Designing a minibinder against a Lysinibacillus HEAT repeat protein

The target is a HEAT repeat domain-containing protein from Lysinibacillus sp. FJAT-14745.

Target sequence: MFLKEDVHKAMQYKIDVNTPPLVLRKIYKKNDGYLPGMLDTLSSTDLTKLIKIHNGQTYEMALYQNIACHRNVTEEIHQLLLDNSQYEYGVANAVATSGKASIKILERLLKHSSEHVVEHAQLAIKYFKKDK

Starting binder sequence: MKEFAEKAEKVLEGKFGKKLGKFLFKEAKKFLKKDAKIIKKLFDEGKLTPKTYAMQLANFLKNMAKYKGIKLSEEKVEELLEIAIDMVKAFFQQ

Predicted structure:
Amino acid sequence: MFLKEDVHKAMQYKIDVNTPPLVLRKIYKKNDGYLPGMLDTLSSTDLTKLIKIHNGQTYEMALYQNIACHRNVTEEIHQLLLDNSQYEYGVANAVATSGKASIKILERLLKHSSEHVVEHAQLAIKYFKKDK
Amino acid sequence: MKEFAEKAEKVLEGKFGKKLGKFLFKEAKKFLKKDAKIIKKLFDEGKLTPKTYAMQLANFLKNMAKYKGIKLSEEKVEELLEIAIDMVKAFFQQ
Repeated sequence: MFLKEDVHKAMQYKIDVNTPPLVLRKIYKKNDGYLPGMLDTLSSTDLTKLIKIHNGQTYEMALYQNIACHRNVTEEIHQLLLDNSQYEYGVANAVATSGKASIKILERLLKHSSEHVVEHAQLAIKYFKKDK
Repeated sequence: MKEFAEKAEKVLEGKFGKKLGKFLFKEAKKFLKKDAKIIKKLFDEGKLTPKTYAMQLANFLKNMAKYKGIKLSEEKVEELLEIAIDMVKAFFQQ
């Protein structure tokens, strides 16, 4: 079966724009709740498509973590992740710790109910201004 | 925090040097202690896993190193993730 072979190669698998939910679901379960990396060449359009394709899946948080850190992530994509999750702690923290969030996104995270998320957003703002 | 704390500190010092490794360990401890009950609940509900949370910890530590003027290579970030996985699992008794 093709899915069995994909599971055996889970550590070498790279998520691309056409990766189906069934494949990620199997890898996620077999890899103790973790997903493989994403192709570095995925465009911002590809990332948006992946968010839509995989919305509501049990592995959604792990995928959103990978997307939030991707080299081609955008402010709009970070906001989409936050909106789709309703600023749920795990996604908010992933965006705050990504190292790629814009000042605008980080300032919105300062209003988060978790002091952990707020502290991470504050630190990221500090770095952003110093890096400018 | 578990008795493994001294082992994790020595591993970080060995991989990243004494000064940076000690700093990263101190920041990792603060990260793990914050909101621990909320995180445990998310683990129990299946909404977050220890490995995914460890990636957040590793990204946080990477950013802390950058704040100290040290940009970690991708290889070093992968090593940091492996250590972070061990730290998260030990802290929450995985």

All structures and binding changes here are computed rather than measured, with each mutant judged by how a structure prediction model scores its interface.

What does E3->K/I39->V do to the starting binder, our first parent? E3 has no lasting contact with the target, while I39, in helix 3, rests against the target's Y89.

Prediction: The mutant is superior by the score and becomes the parent. K3 stays off the interface, and the smaller V39 still meets Y89. Binder T52 trades a hydrogen bond to the target's G33 backbone for one to Q65, and binder A58 and V77 reach the target's M1, although binder K51 loses its salt bridge to the target's D32. The binder may settle a little differently, but neither substitution can be credited alone.

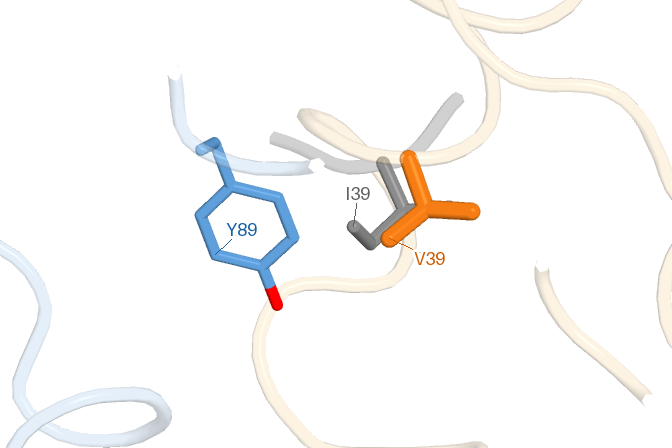
I39->V beside the target's Y89, with the old side chain in gray, the new one in orange and target residues in blue. Each close-up shows one of several predicted models, with close polar atoms joined by dashes; some don't hold up in repeat predictions, and the text doesn't count them.

How does D35->L/M64->K compare with this parent? The loop residue D35 hydrogen-bonds to the target's Y89 and S114, and M64 in helix 4 grazes the target's L123.

Prediction: Binding is predicted to be far weaker, and the model cannot place the binder reliably. Leucine is close to aspartate in size but cannot form its side-chain hydrogen bonds, which is a plausible cause. The new charge at 64 may also contribute.

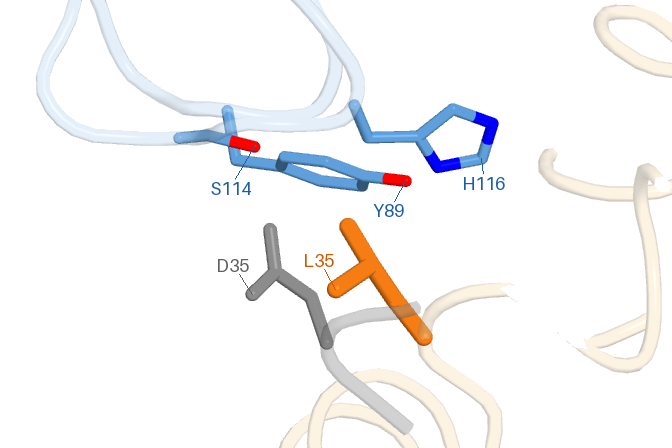
D35->L with the target's Y89, S114 and H116.

What follows from F31->T/I38->N? F31 in helix 2 lies against the target's H116 and H120, whereas I38 in helix 3 only brushes the target's Y89.

Prediction: This mutant is far inferior by the score. T31 keeps just a faint contact with H120. N38 does meet Y89, but binder D35 and V39 stop nestling against that ring, and D35 loses its bond to the target's S114. A small polar residue probably cannot cover the histidines as phenylalanine does.

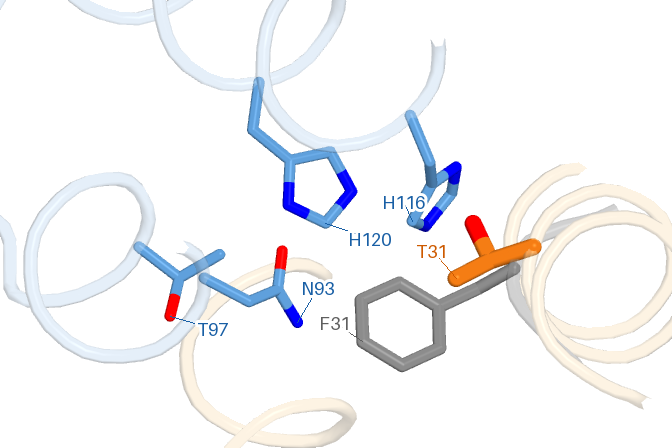
F31->T near the target's N93, T97, H116 and H120.

Where does V39->G/T49->S lead? V39 touches the target's Y89, and the loop residue T49 leans on the target's D32 and hydrogen-bonds to its backbone.

Prediction: The mutant is expected to bind much more weakly. G39 has no side chain to offer Y89, and S49 shifts to the target's G33. Binder K47 and T52 also lose their bonds to the target's Q65. Removing nonpolar surface likely loosens the fit, and glycine may destabilize helix 3.

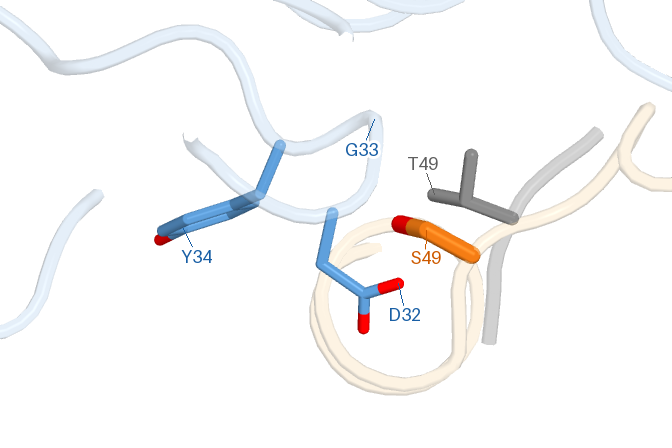
T49->S beside the target's D32, G33 and Y34.

What about K47->V/Y67->I? The backbone of loop residue K47 hydrogen-bonds to the target's Q65, and Y67 in helix 4 sits against the target's K126 and Y127.

Prediction: By the score, the mutant is inferior. V47 meets the target's Y87 in place of Q65, and I67 touches the target's Y127 and F128. Binder T49 moves from the target's D32 to G33. Valine has the same backbone groups as lysine, so the lost bond suggests that the loop has shifted.

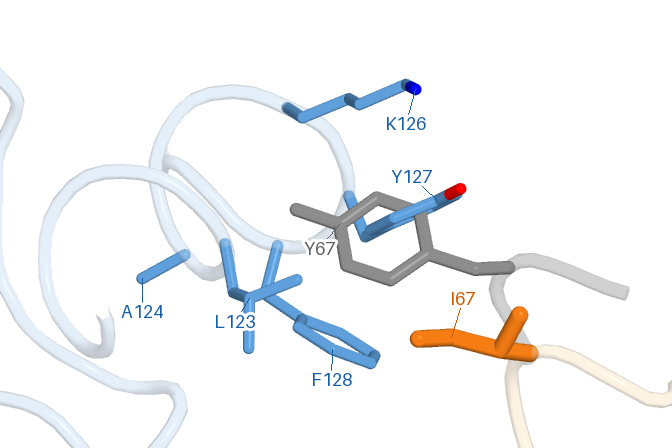
Y67->I among the target's L123, A124, K126, Y127 and F128.

How does K34->W/L48->I fare? Both are loop residues. K34 lies along the target's H116 and forms a salt bridge with its E119, while L48 skims the target's Q65 and G90.

Prediction: Predicted binding is far weaker. W34 touches E119 but has no charge to pair with it. I48 meets the target's M61, and binder K47 and T52 let go of Q65. The missing salt bridge and the rearranged loop could each be responsible.

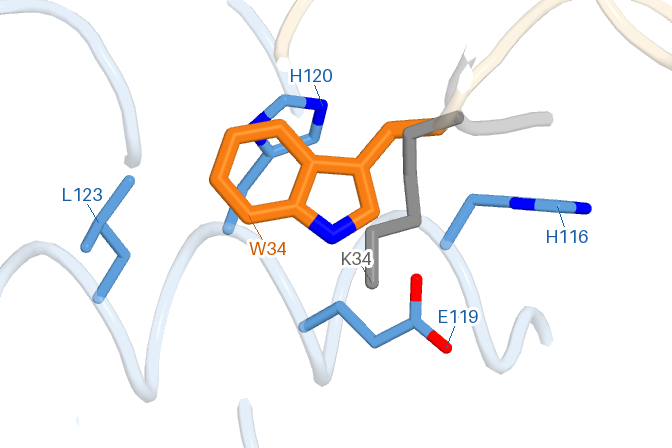
K34->W with the target's H116, E119, H120 and L123, the old binder laid onto the new pose.

What happens with D35->L/K62->M? D35 bonds to the target's Y89 and S114, and K62 in helix 4 has a glancing contact with the target's M1.

Prediction: The mutant is far inferior by the score, with no dependable binding arrangement. D35->L has now given this result with two different companions, which strengthens the inference that the aspartate's hydrogen bonds help locate the binder.

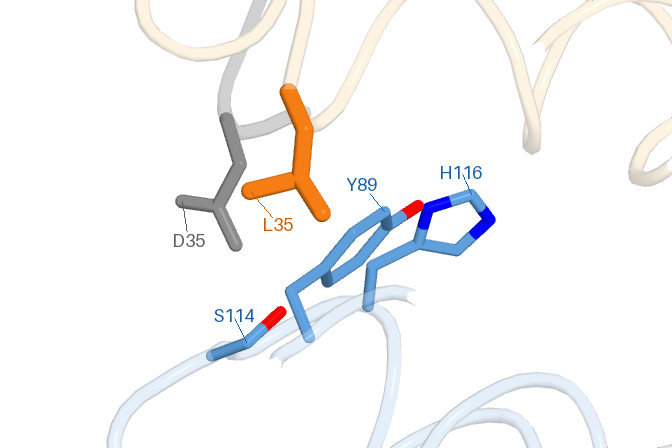
D35->L alongside the target's Y89, S114 and H116.

What is the effect of V39->F/L42->F? Both residues are in helix 3, and both press against the target's Y89.

Prediction: The model predicts much weaker binding. F42 touches the target's E88 and Y89, but F39 makes no lasting contact. Binder D35 switches a hydrogen bond from the target's S114 to H116, and binder K47 and T52 lose theirs to Q65. Two added rings may be too bulky for a site that suits aliphatic side chains.

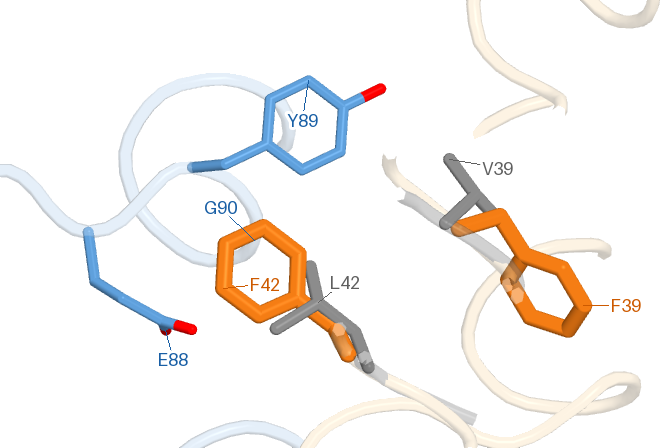
L42->F and V39->F near the target's E88, Y89 and G90.

How does the binder respond to Q56->Y/K62->Y? Q56 in helix 4 hydrogen-bonds to the target's G90 backbone and to N93, and fits against N93 and A94. K62 only grazes the target's M1.

Prediction: The mutant is far inferior by the score, and its position on the target is uncertain. Glutamine's slender side chain ends in an amide that both donates and accepts hydrogen bonds. A rigid tyrosine ring probably cannot reproduce that fit, though Y62 may share the blame.

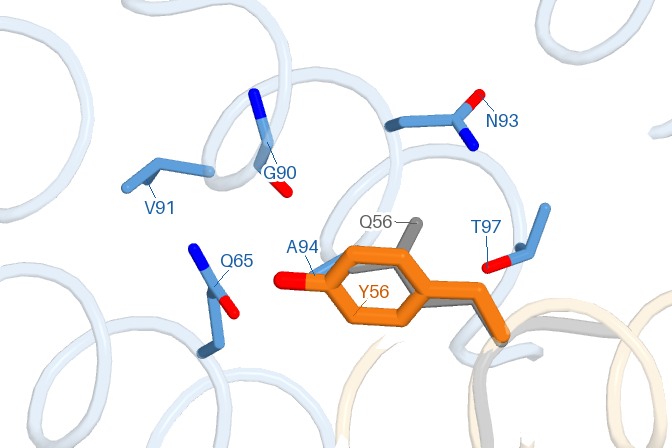
Q56->Y with the target's Q65, G90, V91, N93, A94 and T97, the mutant laid onto the earlier design's pose.

What comes of E45->V/L81->A? E45 in helix 3 lightly touches the target's T58, and L81 in helix 5 covers the target's M1, F2 and L3.

Prediction: This mutant is predicted to bind more weakly. Neither new residue keeps a regular contact with the target, and the bond from binder K47 to the target's Q65 disappears. Alanine is likely too short to reach the nonpolar residues that leucine covers.

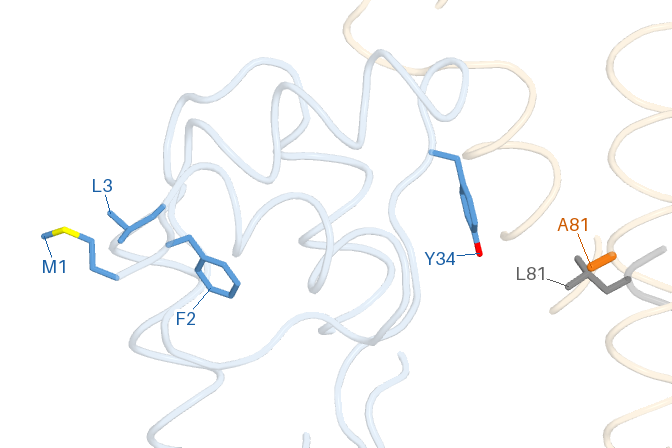
L81->A near the target's M1, F2, L3 and Y34.

What does Y53->F/Q56->K do? Y53 in helix 4 has faint contacts with the target's Y89, N93 and H116, while Q56 bonds to the target's G90 and N93.

Prediction: Binding is expected to be far weaker, and no trustworthy placement emerges. Lysine can donate hydrogen bonds but cannot accept them, and its charge may be costly to bury here. The effect of removing Y53's hydroxyl cannot be separated out.

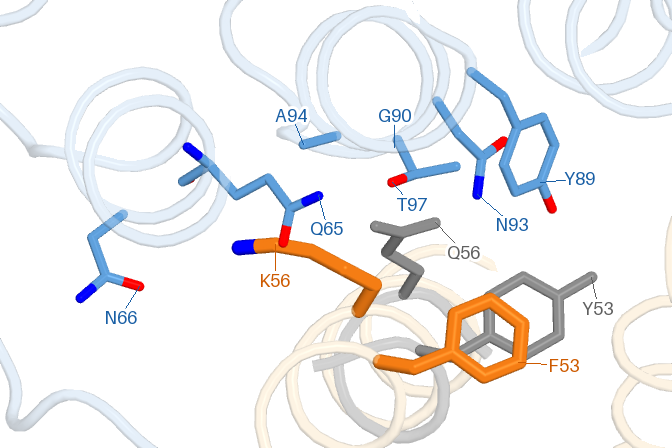
Q56->K and Y53->F with the target's Q65, N66, Y89, G90, N93, A94 and T97.

How does K34->N/I38->V turn out? K34 touches the target's H116 and pairs with its E119, and I38 brushes the target's Y89.

Prediction: It is inferior to the parent by the score. N34 touches and hydrogen-bonds to H116, and V38 meets Y89, but the salt bridge is gone. Both neutral replacements for K34 appear in lower-ranked mutants, suggesting that a positive charge suits this acidic spot.

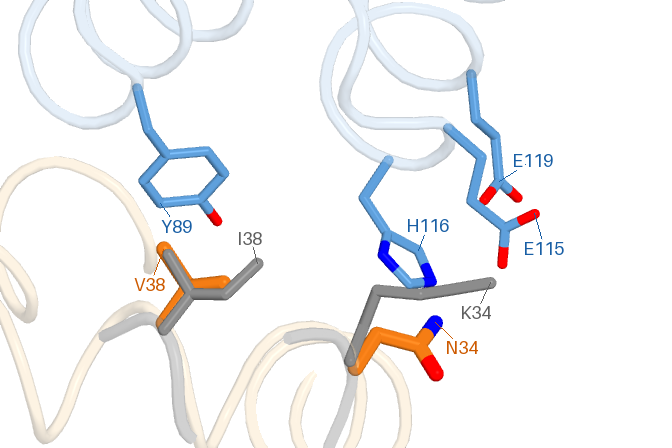
K34->N and I38->V with the target's Y89, E115, H116 and E119.

And K47->I/L81->Q? K47 bonds through its backbone to the target's Q65, and L81 rests on the target's M1, F2 and L3.

Prediction: Weaker binding is predicted. Like valine before it, I47 meets the target's Y87, while binder T49 leaves the target's D32. Q81 finds no stable contact. The pattern suggests that a β-branched residue at 47 displaces the loop and that 81 needs a sizeable nonpolar side chain, although neither change is tested alone.

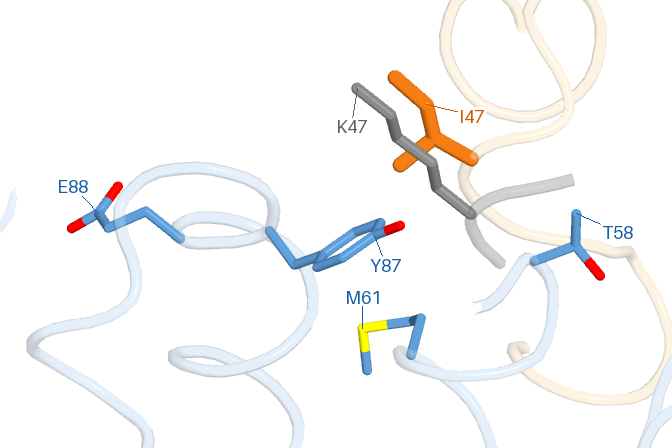
K47->I near the target's T58, M61, Y87 and E88.

What results from G46->N/Q56->Y? The loop residue G46 just reaches the target's T58, and Q56 makes its hydrogen bonds to the target's G90 and N93.

Prediction: The score rates this mutant far inferior, and the model again settles on no reliable complex. Asparagine could constrain the loop at 46, but the repeat of this result with Y56 points to the loss of glutamine's fit.

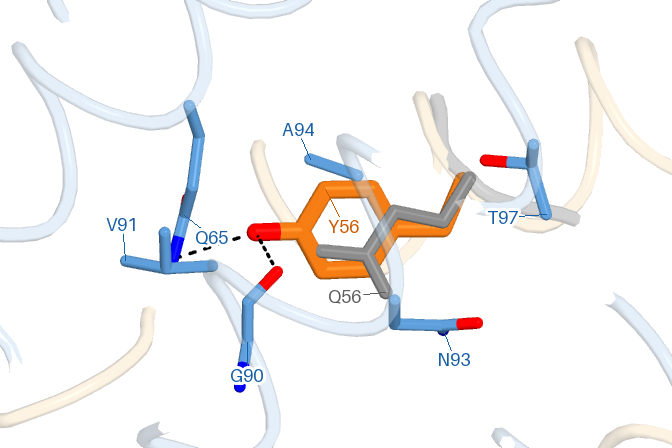
Q56->Y among the target's Q65, G90, V91, N93, A94 and T97.

How does I38->L/A58->S fare? I38 makes only light contact with the target's Y89, and A58 in helix 4 sits against the target's M1.

Prediction: The mutant is predicted to bind more tightly and becomes the parent. L38 rests fully against Y89, and the backbone of binder G46 gains a hydrogen bond to the target's Y28. Binder S58, V77 and L81 have no regular contact with M1, so that contact appears dispensable. Leucine's shape and its preference for helices may help. However, N38 and V38 also reached Y89 in lower-ranked mutants, and S58 may contribute here.

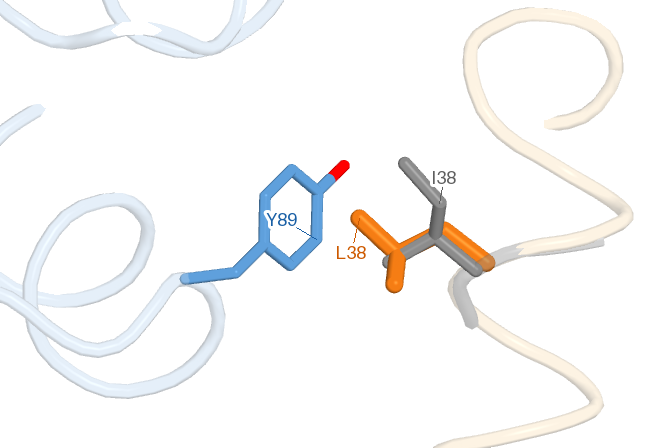
I38->L beside the target's Y89.

What does Q56->N/E78->Q do to this parent? Q56 bonds to the target's G90 and N93, and E78 in helix 5 skims the target's K4.

Prediction: The mutant is far inferior by the score. N56 still touches the target's A94 but makes neither hydrogen bond, while Q78 meets the target's F2. Asparagine carries the same amide on a chain one carbon shorter, so reach probably matters as well as chemistry.

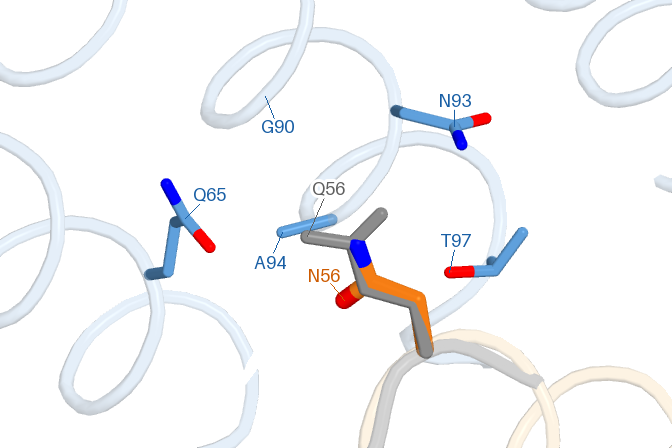
Q56->N with the target's Q65, G90, N93, A94 and T97.

Where does L38->F/P50->R leave the design? L38 lies against the target's Y89, and P50 in helix 4 grazes the target's D32.

Prediction: Predicted binding is essentially unchanged, and the parent is kept. F38 maintains the contact with Y89. R50 only grazes D32 and forms no salt bridge, though the backbone of binder K51 gains a bond to that residue. Position 38 seems to have room for a ring.

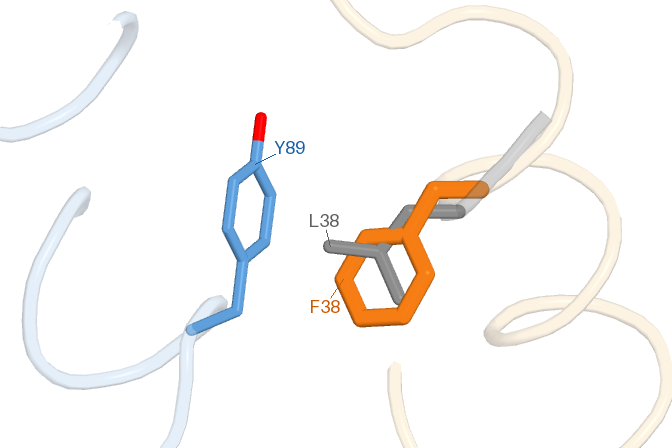
L38->F beside the target's Y89.

What happens with Y53->R/E82->L? Y53 lightly touches the target's Y89, N93 and H116, and E82 in helix 5 brushes the target's F2 and L3.

Prediction: This mutant is expected to bind far more weakly. R53 lies against Y89 and hydrogen-bonds to it, L82 skims the target's L3 and V7, and binder F60 loses contact with the target's L123. These contacts do not explain so large a drop.

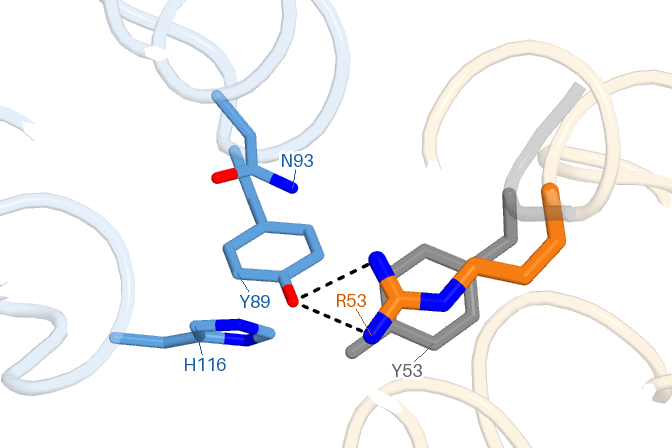
Y53->R with the target's Y89, N93 and H116.

How does Q56->V/I85->F compare? Q56 bonds to the target's G90 and N93, and I85 in helix 5 rests on the target's F2.

Prediction: By the score, it is far inferior. V56 touches the target's N93, A94 and T97 without hydrogen bonding, F85 only brushes the target's L3, and binder T52 loses its bond to the target's Q65. As the other replacements for Q56 suggest, occupying this site is probably not enough without the hydrogen bonds.

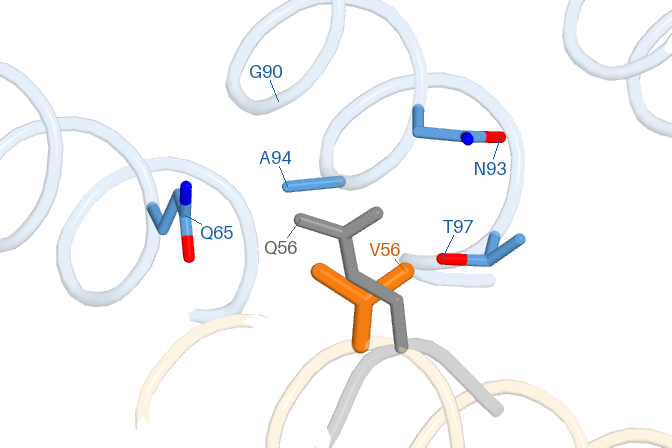
Q56->V with the target's Q65, G90, N93, A94 and T97.

The best design overall carries E3->K/I38->L/I39->V/A58->S. It is far superior to the starting binder by the score, and its interface is modelled with confidence.

Final binder sequence: MKKFAEKAEKVLEGKFGKKLGKFLFKEAKKFLKKDAKLVKKLFDEGKLTPKTYAMQLSNFLKNMAKYKGIKLSEEKVEELLEIAIDMVKAFFQQ

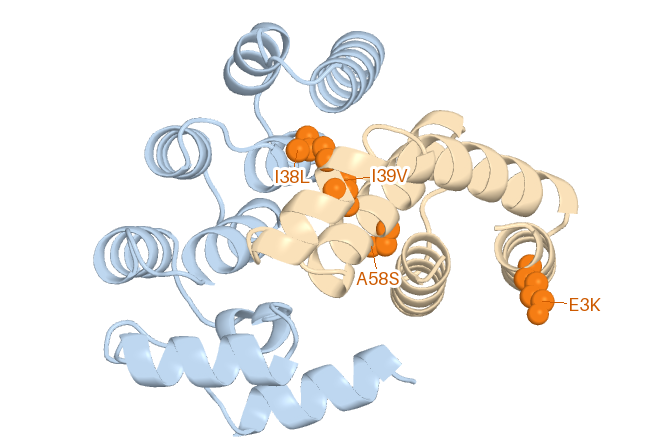
The whole final complex, with the target in pale blue, the binder in pale orange and the side chains that differ from the start as orange spheres.

What does this target want from a binder? Since the substitutions come in pairs, each preference is an inference. The predictions most consistently favor glutamine at binder position 56, bonded to the target's G90 backbone and N93, and aspartate at 35, bonded to the target's Y89 and S114. They favor nonpolar side chains around Y89: leucine at 38, where phenylalanine also appears tolerated, valine at 39 and leucine at 42. They also favor an aromatic ring at 31 against the target's H116 and H120, and a positive charge at 34 beside its E115 and E119.

The favored design also keeps binder G46, K47, T49 and T52 hydrogen-bonded to the target's Y28, Q65 and D32. Binder F60 and Y67 cover the target's surface around H120, L123 and Y127, while binder L81 and I85 meet the target's Y34 and F2.

The predictions disfavor tyrosine, lysine, asparagine or valine at 56, leucine at 35, a neutral residue at 34, glycine at 39, rings at both 39 and 42, β-branched residues at 47, and a small or polar residue at 31 or 81. New contacts seldom appear to make up for losing the hydrogen bonds that hold the binder in position.